Nanobody replacements on the small-residue face of a cofactor biosynthesis protein

The target is a dinitrogenase iron-molybdenum cofactor biosynthesis protein from Synergistota, possibly one domain of it. The binder is a nanobody of 112 residues. Numbers run sequentially along each chain, not by an antibody scheme.

Target: MKIAIASEGQTLESPVAERFGRCPFFLIVEEEGTLLEAISNDATKASHGAGGMAVQTIAAHGVSALIAPRLGPNATMALKASGIRAFESSGQSCKEALEDFKKGSLKEIPLN

Starting nanobody: EVQLVESGGGLVQAGGSLRLSCVASGIDLSLSLQAWYRQPPGNERDWVATIVKSVTKEADSVKGRFTVSRDNAKNTLYLQMNSLEPEDTATYYCWDLLADIWGQGTLVTVSS

Predicted complex (target, then binder):
Amino acid sequence: MKIAIASEGQTLESPVAERFGRCPFFLIVEEEGTLLEAISNDATKASHGAGGMAVQTIAAHGVSALIAPRLGPNATMALKASGIRAFESSGQSCKEALEDFKKGSLKEIPLN
Amino acid sequence: EVQLVESGGGLVQAGGSLRLSCVASGIDLSLSLQAWYRQPPGNERDWVATIVKSVTKEADSVKGRFTVSRDNAKNTLYLQMNSLEPEDTATYYCWDLLADIWGQGTLVTVSS
């Protein structure tokens, strides 16, 4: 099971990003905690539609779950269409967020 | 002048097969995520399957019976539907994420 984390930086010590669609990086991690890849988010430069572009990027990496701050409606629709479940985190490192995800402590974001 | 046009729907007996097509003009499908949705009579539009690059996902209700694919040279999205059941009766729509457009739909009726 692969998980994407919206991140301010390229390592698990980086903070979870404050914004999903325009976060600088996505960290692709295995469920057990291994960082597979840090990918740059091209949606940071989009004039609009950044949420959808961001979801397309992580969906193309085959993730089943996303750890991110709050989501906009375009991101929500795209995540639902991609079969990706979303879990809320902010104000902590990506490593801490991943540990909370593994414990089941993160609130799942509804995808309507 | 951007559009998606579905075709291939029709009347089929239970257990039969159909292949739906969605031809795009004015956009390049290979650059985006596409999904198939269906709307059963009197019901809401439900997600069926998604493709982005080489990654595909299908809804549990159709997994093993429906396969989504894309021919980039023809700029065409496909849905192969096998072992059709009366519950599969619906109007089927294709959707492109980045352009945020829908086709007009193609009706599939599965008789028992």
């Amino acid at each position: 099971m692969k998980i994407a984390i919206a991140s301010e930086g390229q390592t698990l010590e980086s903070p979870v990003a404050e914004r999903f669609g325009r976060c600088p990086f996505f960290l692709i991690v295995e469920e057990e905690g291994t960082l597979l890849e840090a990918i740059s988010n091209d949606a940071t430069k989009a004039s609009h539609g950044a949420g959808g572009m961001a979801v397309q990027t992580i969906a193309a990496h085959g993730v089943s779950a996303l750890i991110a701050p709050r989501l906009g409606p375009n991101a929500t629709m795209a995540l639902k269409a991609s079969g990706i479940r979303a879990f809320e985190s902010s104000g902590q490192s990506c490593k801490e967020a991943l540990e909370d995800f593994k414990k089941g402590s993160l609130k799942e974001i509804p995808l309507n | 002048e951007v559009q998606l046009v579905e075709s291939g729907g029709g009347l089929v007996q239970a257990g039969g097969s159909l292949r739906l097509s969605c031809v795009a003009s004015g956009i390049d499908l290979s650059l985006s995520l596409q999904a198939w949705y269906r709307q059963p009579p009197g019901n809401e539009r439900d997600w069926v399957a998604t493709i982005v690059k080489s990654v595909t996902k299908e809804a549990d209700s159709v997994k093993g019976r429906f396969t989504v694919s894309r021919d980039n040279a023809k700029n065409t999205l496909y849905l192969q539907m096998n072992s059709l059941e009366p519950e599969d009766t619906a109007t089927y729509y294709c959707w492109d994420l980045l352009a945020d457009i829908w086709g007009q739909g193609t009706l599939v009726t599965v008789s028992s």

The starting design sits on a face of the target formed mostly by helices and lined with small residues. All three CDRs take part. In CDR1, the backbones of L31 and L33 hydrogen-bond to the target's Q56. In CDR2, V52 lies against the target's A59 and A60, K53 and V55 rest on A60, and the K57 side chain hydrogen-bonds to the backbone of V63 and S82. T50 and the framework residue W47 both reach A81, each touching it and hydrogen-bonding to its backbone. In CDR3, W95 covers M77 and A81, L97 contacts G52, Q56 and A78, and L98 meets M53 and Q56. The framework residue W102 also leans on M77. The structures are modelled, and each effect reported below rests on an interface score from a structure prediction model, not on a measurement.

1. The first round makes T50S+L98Q. T50, in CDR2, contacts the target's A81 and hydrogen-bonds to its backbone; L98, in CDR3, lies against M53 and Q56. The pair outperforms the starting design in silico and becomes the reference. S50 now only grazes A81 and S82, while Q98 hydrogen-bonds to Q56 and the L33 backbone loses its bond to that residue. Pairing a polar side chain with polar Q56 probably suits the site better than leucine did, but the two replacements came together and their shares can't be separated.

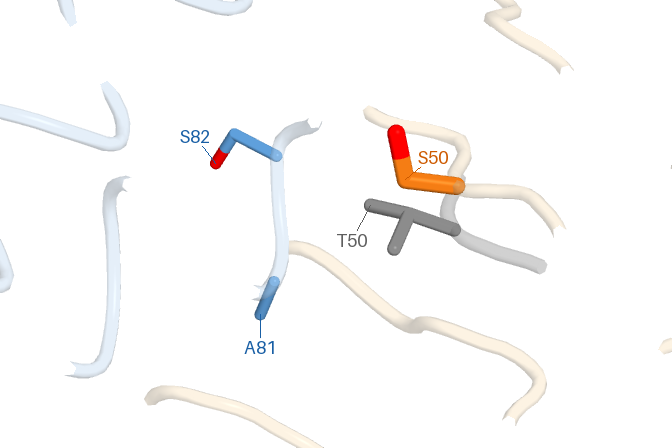
T50S beside the target's A81 and S82, with the old side chain in gray, the new one in orange and the target's residues in blue. These views use one predicted model apiece and draw its polar contacts as dashes; the discussion ignores those that don't recur across predictions.

2. K53E changes a CDR2 residue whose side chain rests on the target's A60. The replacement is expected to help, and E53 joins T50S and L98Q in the reference. E53 touches the same alanine as K53 did, so the contacts don't account for the gain. What changes is the charge, from positive to negative, and that may suit the surroundings better.

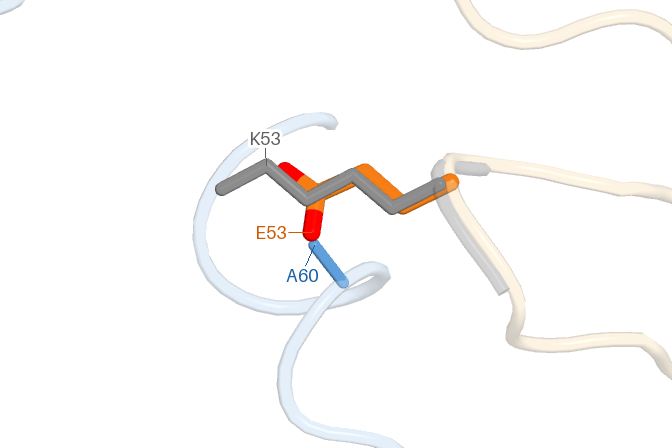
K53E beside the target's A60.

3. V52T+L97I alters two hydrophobic side chains, V52 on the target's A59 and A60 and L97 on A78. The double variant is expected to be a much weaker binder than the reference, which stands. Neither new side chain is placed with confidence, so there are no contacts to interpret. Threonine brings polarity to an apolar spot, which may contribute, but this round can't say which replacement does the harm.

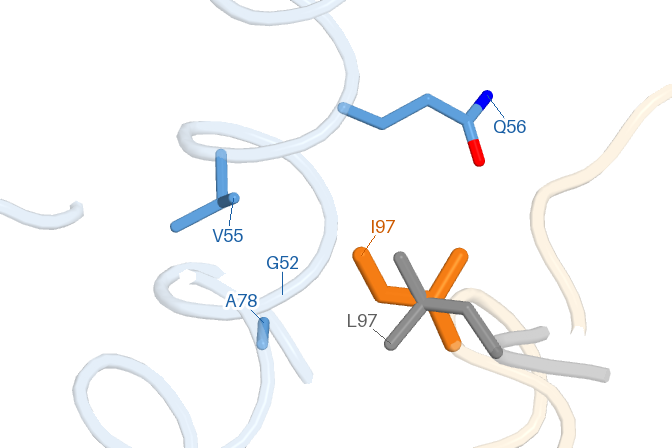
L97I beside the target's G52, V55, Q56 and A78.

4. V52Q+V55I stays in CDR2, where V52 covers the target's A59 and A60 and V55 sits against A60 and G62. This pair underperforms the reference by a wide margin in silico and is dropped. Q52 only skims Q56, A59 and A60, and I55 has no stable contact. Nearby, W47 loses its hydrogen bond to the A81 backbone and its contact with G83, and Y37 comes away from A81. New contacts from W47 to K80, S50 to A81 and K57 to S82 don't make up for this. A longer, polar glutamine is probably a poor match for alanines, though V55I may share the blame.

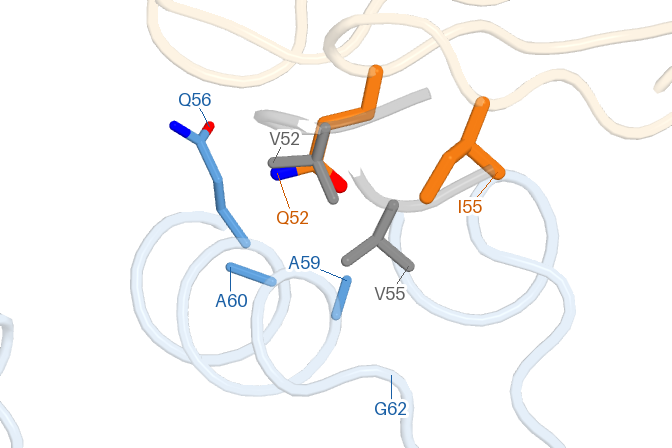
V52Q+V55I beside the target's Q56, A59, A60 and G62.

5. L97G removes the CDR3 side chain that lies against the target's A78. It is expected to hurt badly, and the reference keeps L97. The model gives no reliable placement for G97. Glycine has no side chain to fill the space beside A78, which is the likely reason.

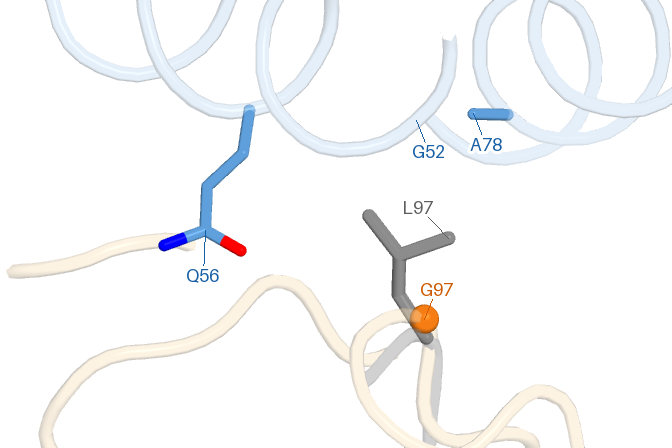
L97G beside the target's G52, Q56 and A78.

6. S32T+E53F joins a CDR1 replacement to one in CDR2. S32 makes only slight contact with the target's Q56, and E53 rests on A60. The combination is expected to be a far weaker binder, so neither is kept. Yet T32 gains a hydrogen bond to Q56, F53 stays against A60, and the Y37 side chain picks up a hydrogen bond to the A81 backbone. The contacts don't explain the drop; losing the negative charge at 53 is one possibility.

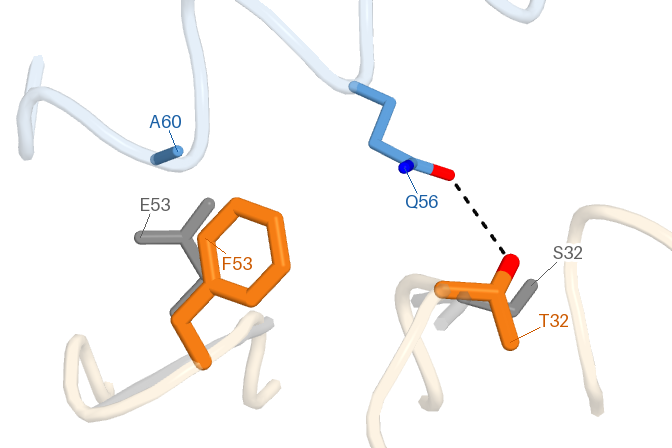
S32T+E53F beside the target's Q56 and A60.

7. V55G strips away the CDR2 side chain that touches the target's A60 and G62. In silico the variant falls far behind the reference, which is unchanged. G55 has no dependable position in the model. The missing hydrophobic side chain probably leaves this edge of the interface unfilled.

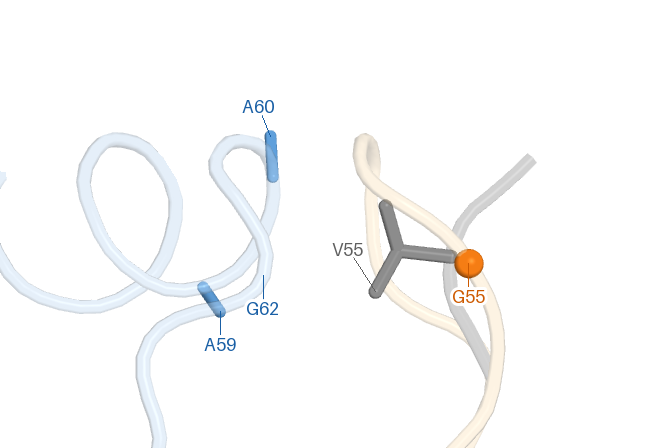
V55G, laid onto the earlier design's pose, beside the target's A59, A60 and G62.

8. S32Q lengthens the CDR1 side chain that brushes the target's Q56. It is expected to hurt, and S32 stays. Q32 does hydrogen-bond to Q56, and L33 now contacts that residue and bonds to it through its backbone, while L31 gives up its own backbone bond. The contacts are rearranged rather than lost, and they don't explain why the prediction is worse.

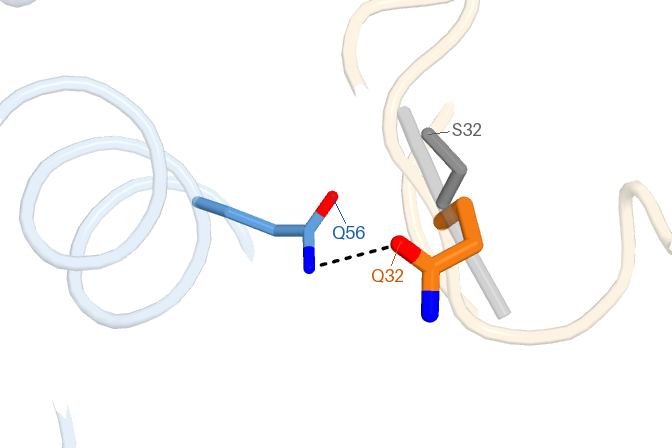
S32Q beside the target's Q56.

9. V55E puts a charged side chain where V55 meets the target's A60 and G62. The variant underperforms in silico, though by less than V55G did, and the reference stands. E55 keeps both contacts. A negative charge probably gains little from such small, uncharged neighbors.

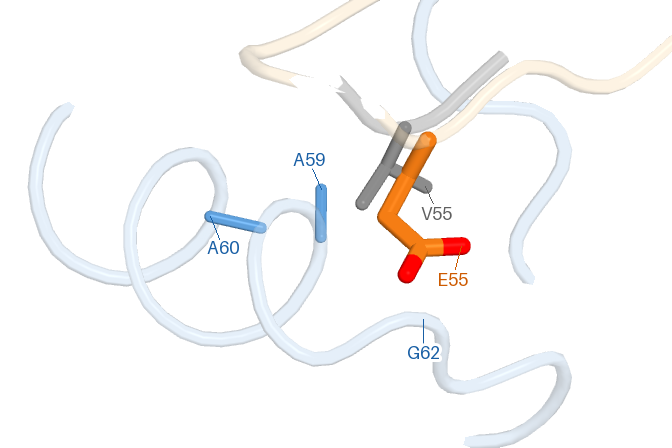
V55E beside the target's A59, A60 and G62.

10. L33H+E53F changes L33, the CDR1 residue against the target's S82, and E53, which rests on A60. The pair is expected to be a much weaker binder and is not carried forward. Neither H33 nor F53 settles into a trustworthy position. Histidine is more polar than leucine and may fit this spot less well, but the two effects can't be told apart.

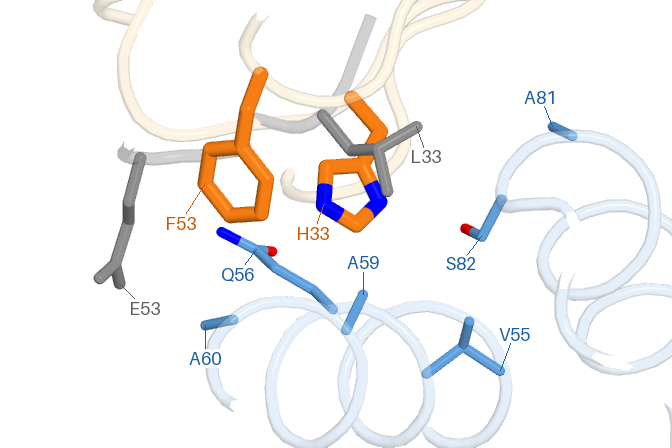
L33H+E53F beside the target's V55, Q56, A59, A60, A81 and S82.

11. E53L tests position 53 alone, again starting from a glutamate that lies on the target's A60. It is expected to hurt badly, so E53 remains. L53 keeps the contact with A60, which suggests that touching this alanine is not enough. The loss of the negative charge is the plainest candidate.

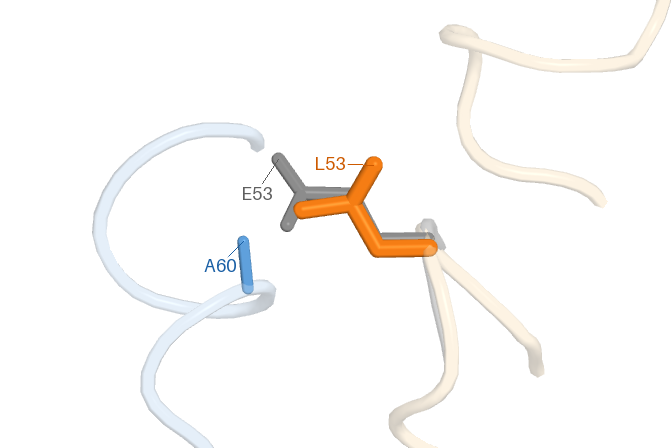
E53L beside the target's A60.

12. S50T+K57R works on two CDR2 residues with side chains that hydrogen-bond to the target's backbone, S50 at A81 and K57 at V63; K57 also touches G83. The double variant is expected to be a weaker binder, and the reference keeps S50 and K57. T50 holds its bond and adds contact with S82, while R57 bonds to the backbone of V63, S82 and G83 and still touches G83. L33 also reaches Q56, and W102 reaches M77. More contacts come with a worse prediction, and nothing in them shows why.

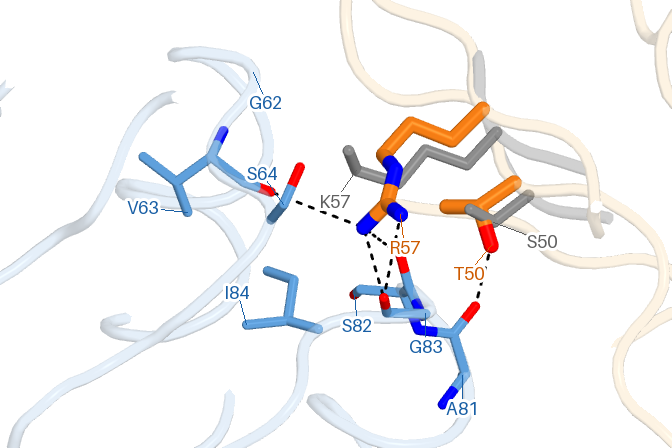
S50T+K57R beside the target's G62, V63, S64, A81, S82, G83 and I84.

13. E53R swaps the negative side chain on the target's A60 for a positive one. In silico it underperforms the reference, and E53 is retained. R53 still touches A60, and the Y37 side chain gains a hydrogen bond to the A81 backbone. As with K53E in reverse, a positive charge seems less suited to this position.

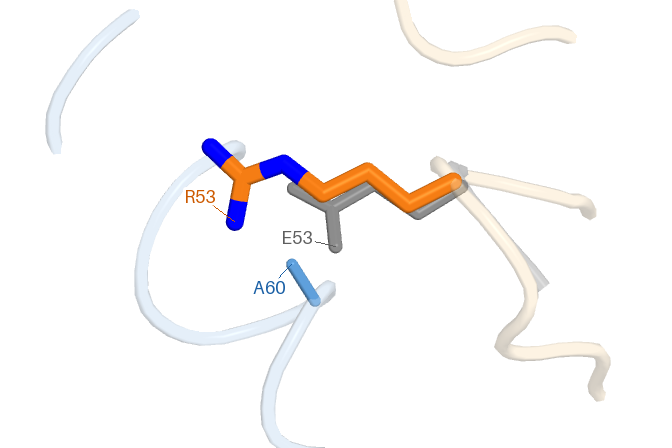
E53R beside the target's A60.

14. L33Y enlarges the CDR1 side chain that sits against the target's S82. The change is expected to hurt severely, and L33 stays. The model can't place Y33 with confidence. Tyrosine is bulkier than leucine and carries a polar hydroxyl, so it may simply not fit here.

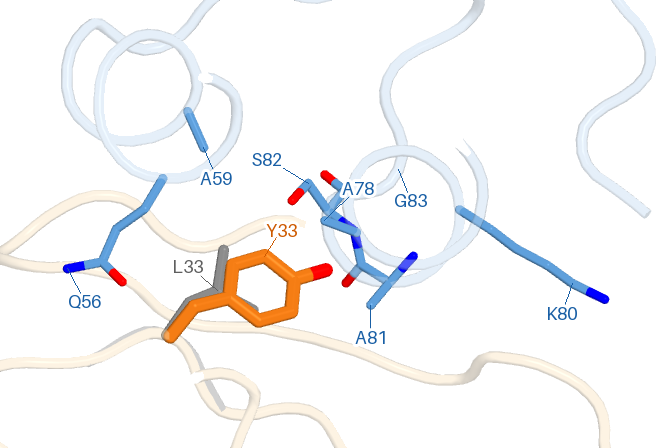
L33Y, laid onto the earlier design's pose, beside the target's Q56, A59, A78, K80, A81, S82 and G83.

15. W95F trades one aromatic residue for a smaller one in CDR3, where W95 covers the target's M77 and A81. The variant is expected to be a stronger binder and becomes the reference, now carrying T50S, L98Q, K53E and W95F. F95 keeps both contacts, L33 now touches A81, and the Y37 side chain hydrogen-bonds to the A81 backbone. The smaller ring may leave its neighbors more room to approach.

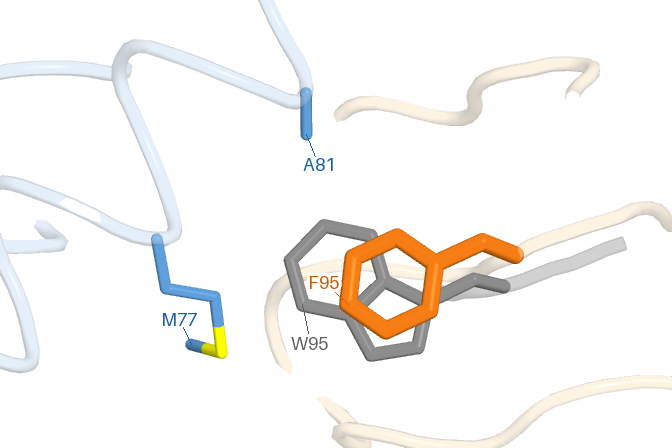
W95F beside the target's M77 and A81.

16. S32Y places a large aromatic side chain in CDR1, where S32 just brushes the target's Q56. It is expected to hurt, and the reference is unchanged. Y32 touches Q56 no more firmly than serine did. The L33 backbone gains a hydrogen bond to Q56, but Q98 loses its own, perhaps because the bulky tyrosine disturbs it.

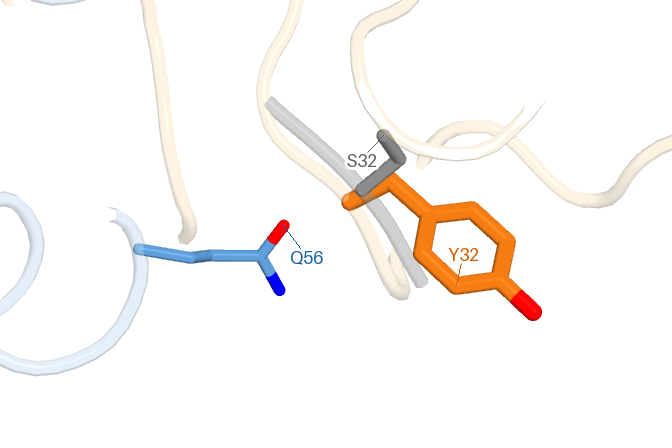
S32Y beside the target's Q56.

17. D100E extends an acidic CDR3 side chain that makes marginal contact with the target's M77. In silico the variant performs about level with the reference, which keeps D100. E100 reaches M77 more fully, but the charge is the same, and the extra contact seems to count for little.

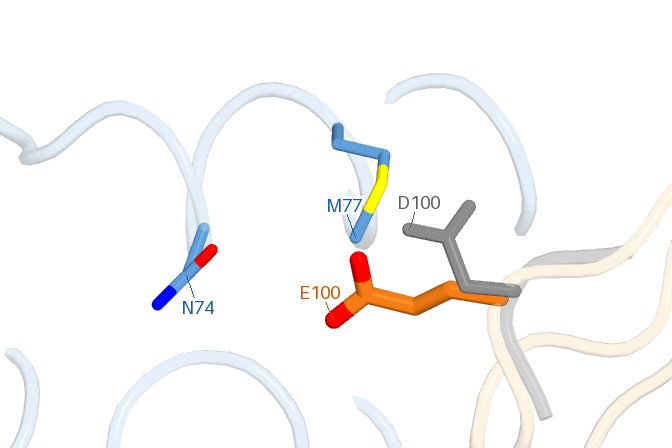
D100E beside the target's N74 and M77.

18. V52T replaces the CDR2 valine that lies against the target's Q56, A59 and A60. It is expected to be a far weaker binder, and V52 stays. T52 touches only A59. S54 gains a hydrogen bond to the A60 backbone and K57 a contact with G83, but E53 leaves A60 and Q98 loses its bond to Q56. Threonine is about valine's size but more polar, so polarity is the likely problem.

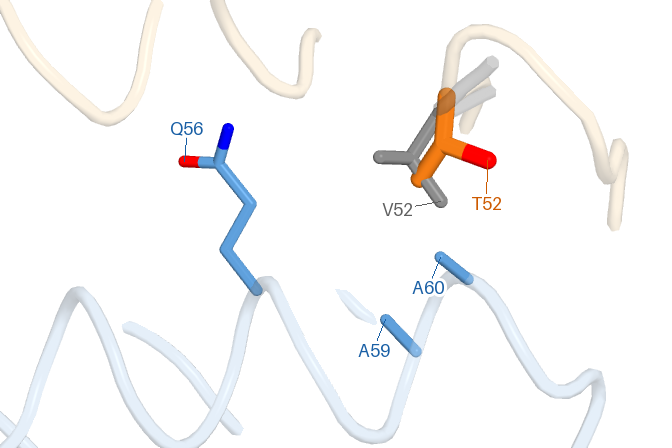
V52T beside the target's Q56, A59 and A60.

The best design is therefore the reference set in round 15, with T50S, K53E, W95F and L98Q. It is predicted to be a far stronger binder than the starting nanobody.

Final nanobody: EVQLVESGGGLVQAGGSLRLSCVASGIDLSLSLQAWYRQPPGNERDWVASIVESVTKEADSVKGRFTVSRDNAKNTLYLQMNSLEPEDTATYYCFDLQADIWGQGTLVTVSS

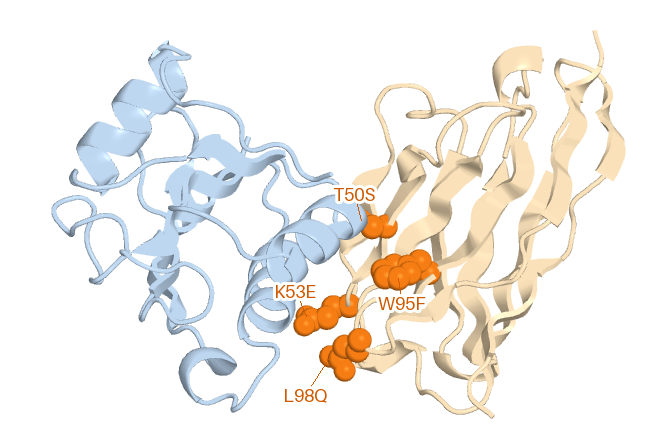
The whole final complex, with the target in pale blue, the binder in pale orange and the side chains that differ from the start as orange spheres.

What this target wants, as far as the predictions show, is a close hydrophobic fit against its small helical residues, with polar groups at a few defined points. V52, V55 and L97 carry much of that fit, on A59, A60 and A78. Alone, V52T, V55G and L97G are each predicted to cost a great deal, and V55E costs less. Isoleucine at 55 or 97 was tried only in losing pairs, so it remains open. L33 also favors leucine: tyrosine fails alone, histidine only in a pair.

Position 95 favors an aromatic side chain over M77 and A81, with phenylalanine ahead of tryptophan. Position 53 favors glutamate over lysine, arginine and leucine, although its contact with A60 doesn't show why. Q98 offers a polar partner for Q56, and S50 and K57 can hydrogen-bond to the target's backbone; the changes tried at these three positions came only in pairs, so their separate value is uncertain. At 32, small serine is preferred to glutamine or tyrosine, and at 100 either acid will do.

The predictions advise against polar or missing side chains over the alanines, and against bulk at 32 and 33. They also warn against counting contacts: several variants gained hydrogen bonds and were still expected to bind less well.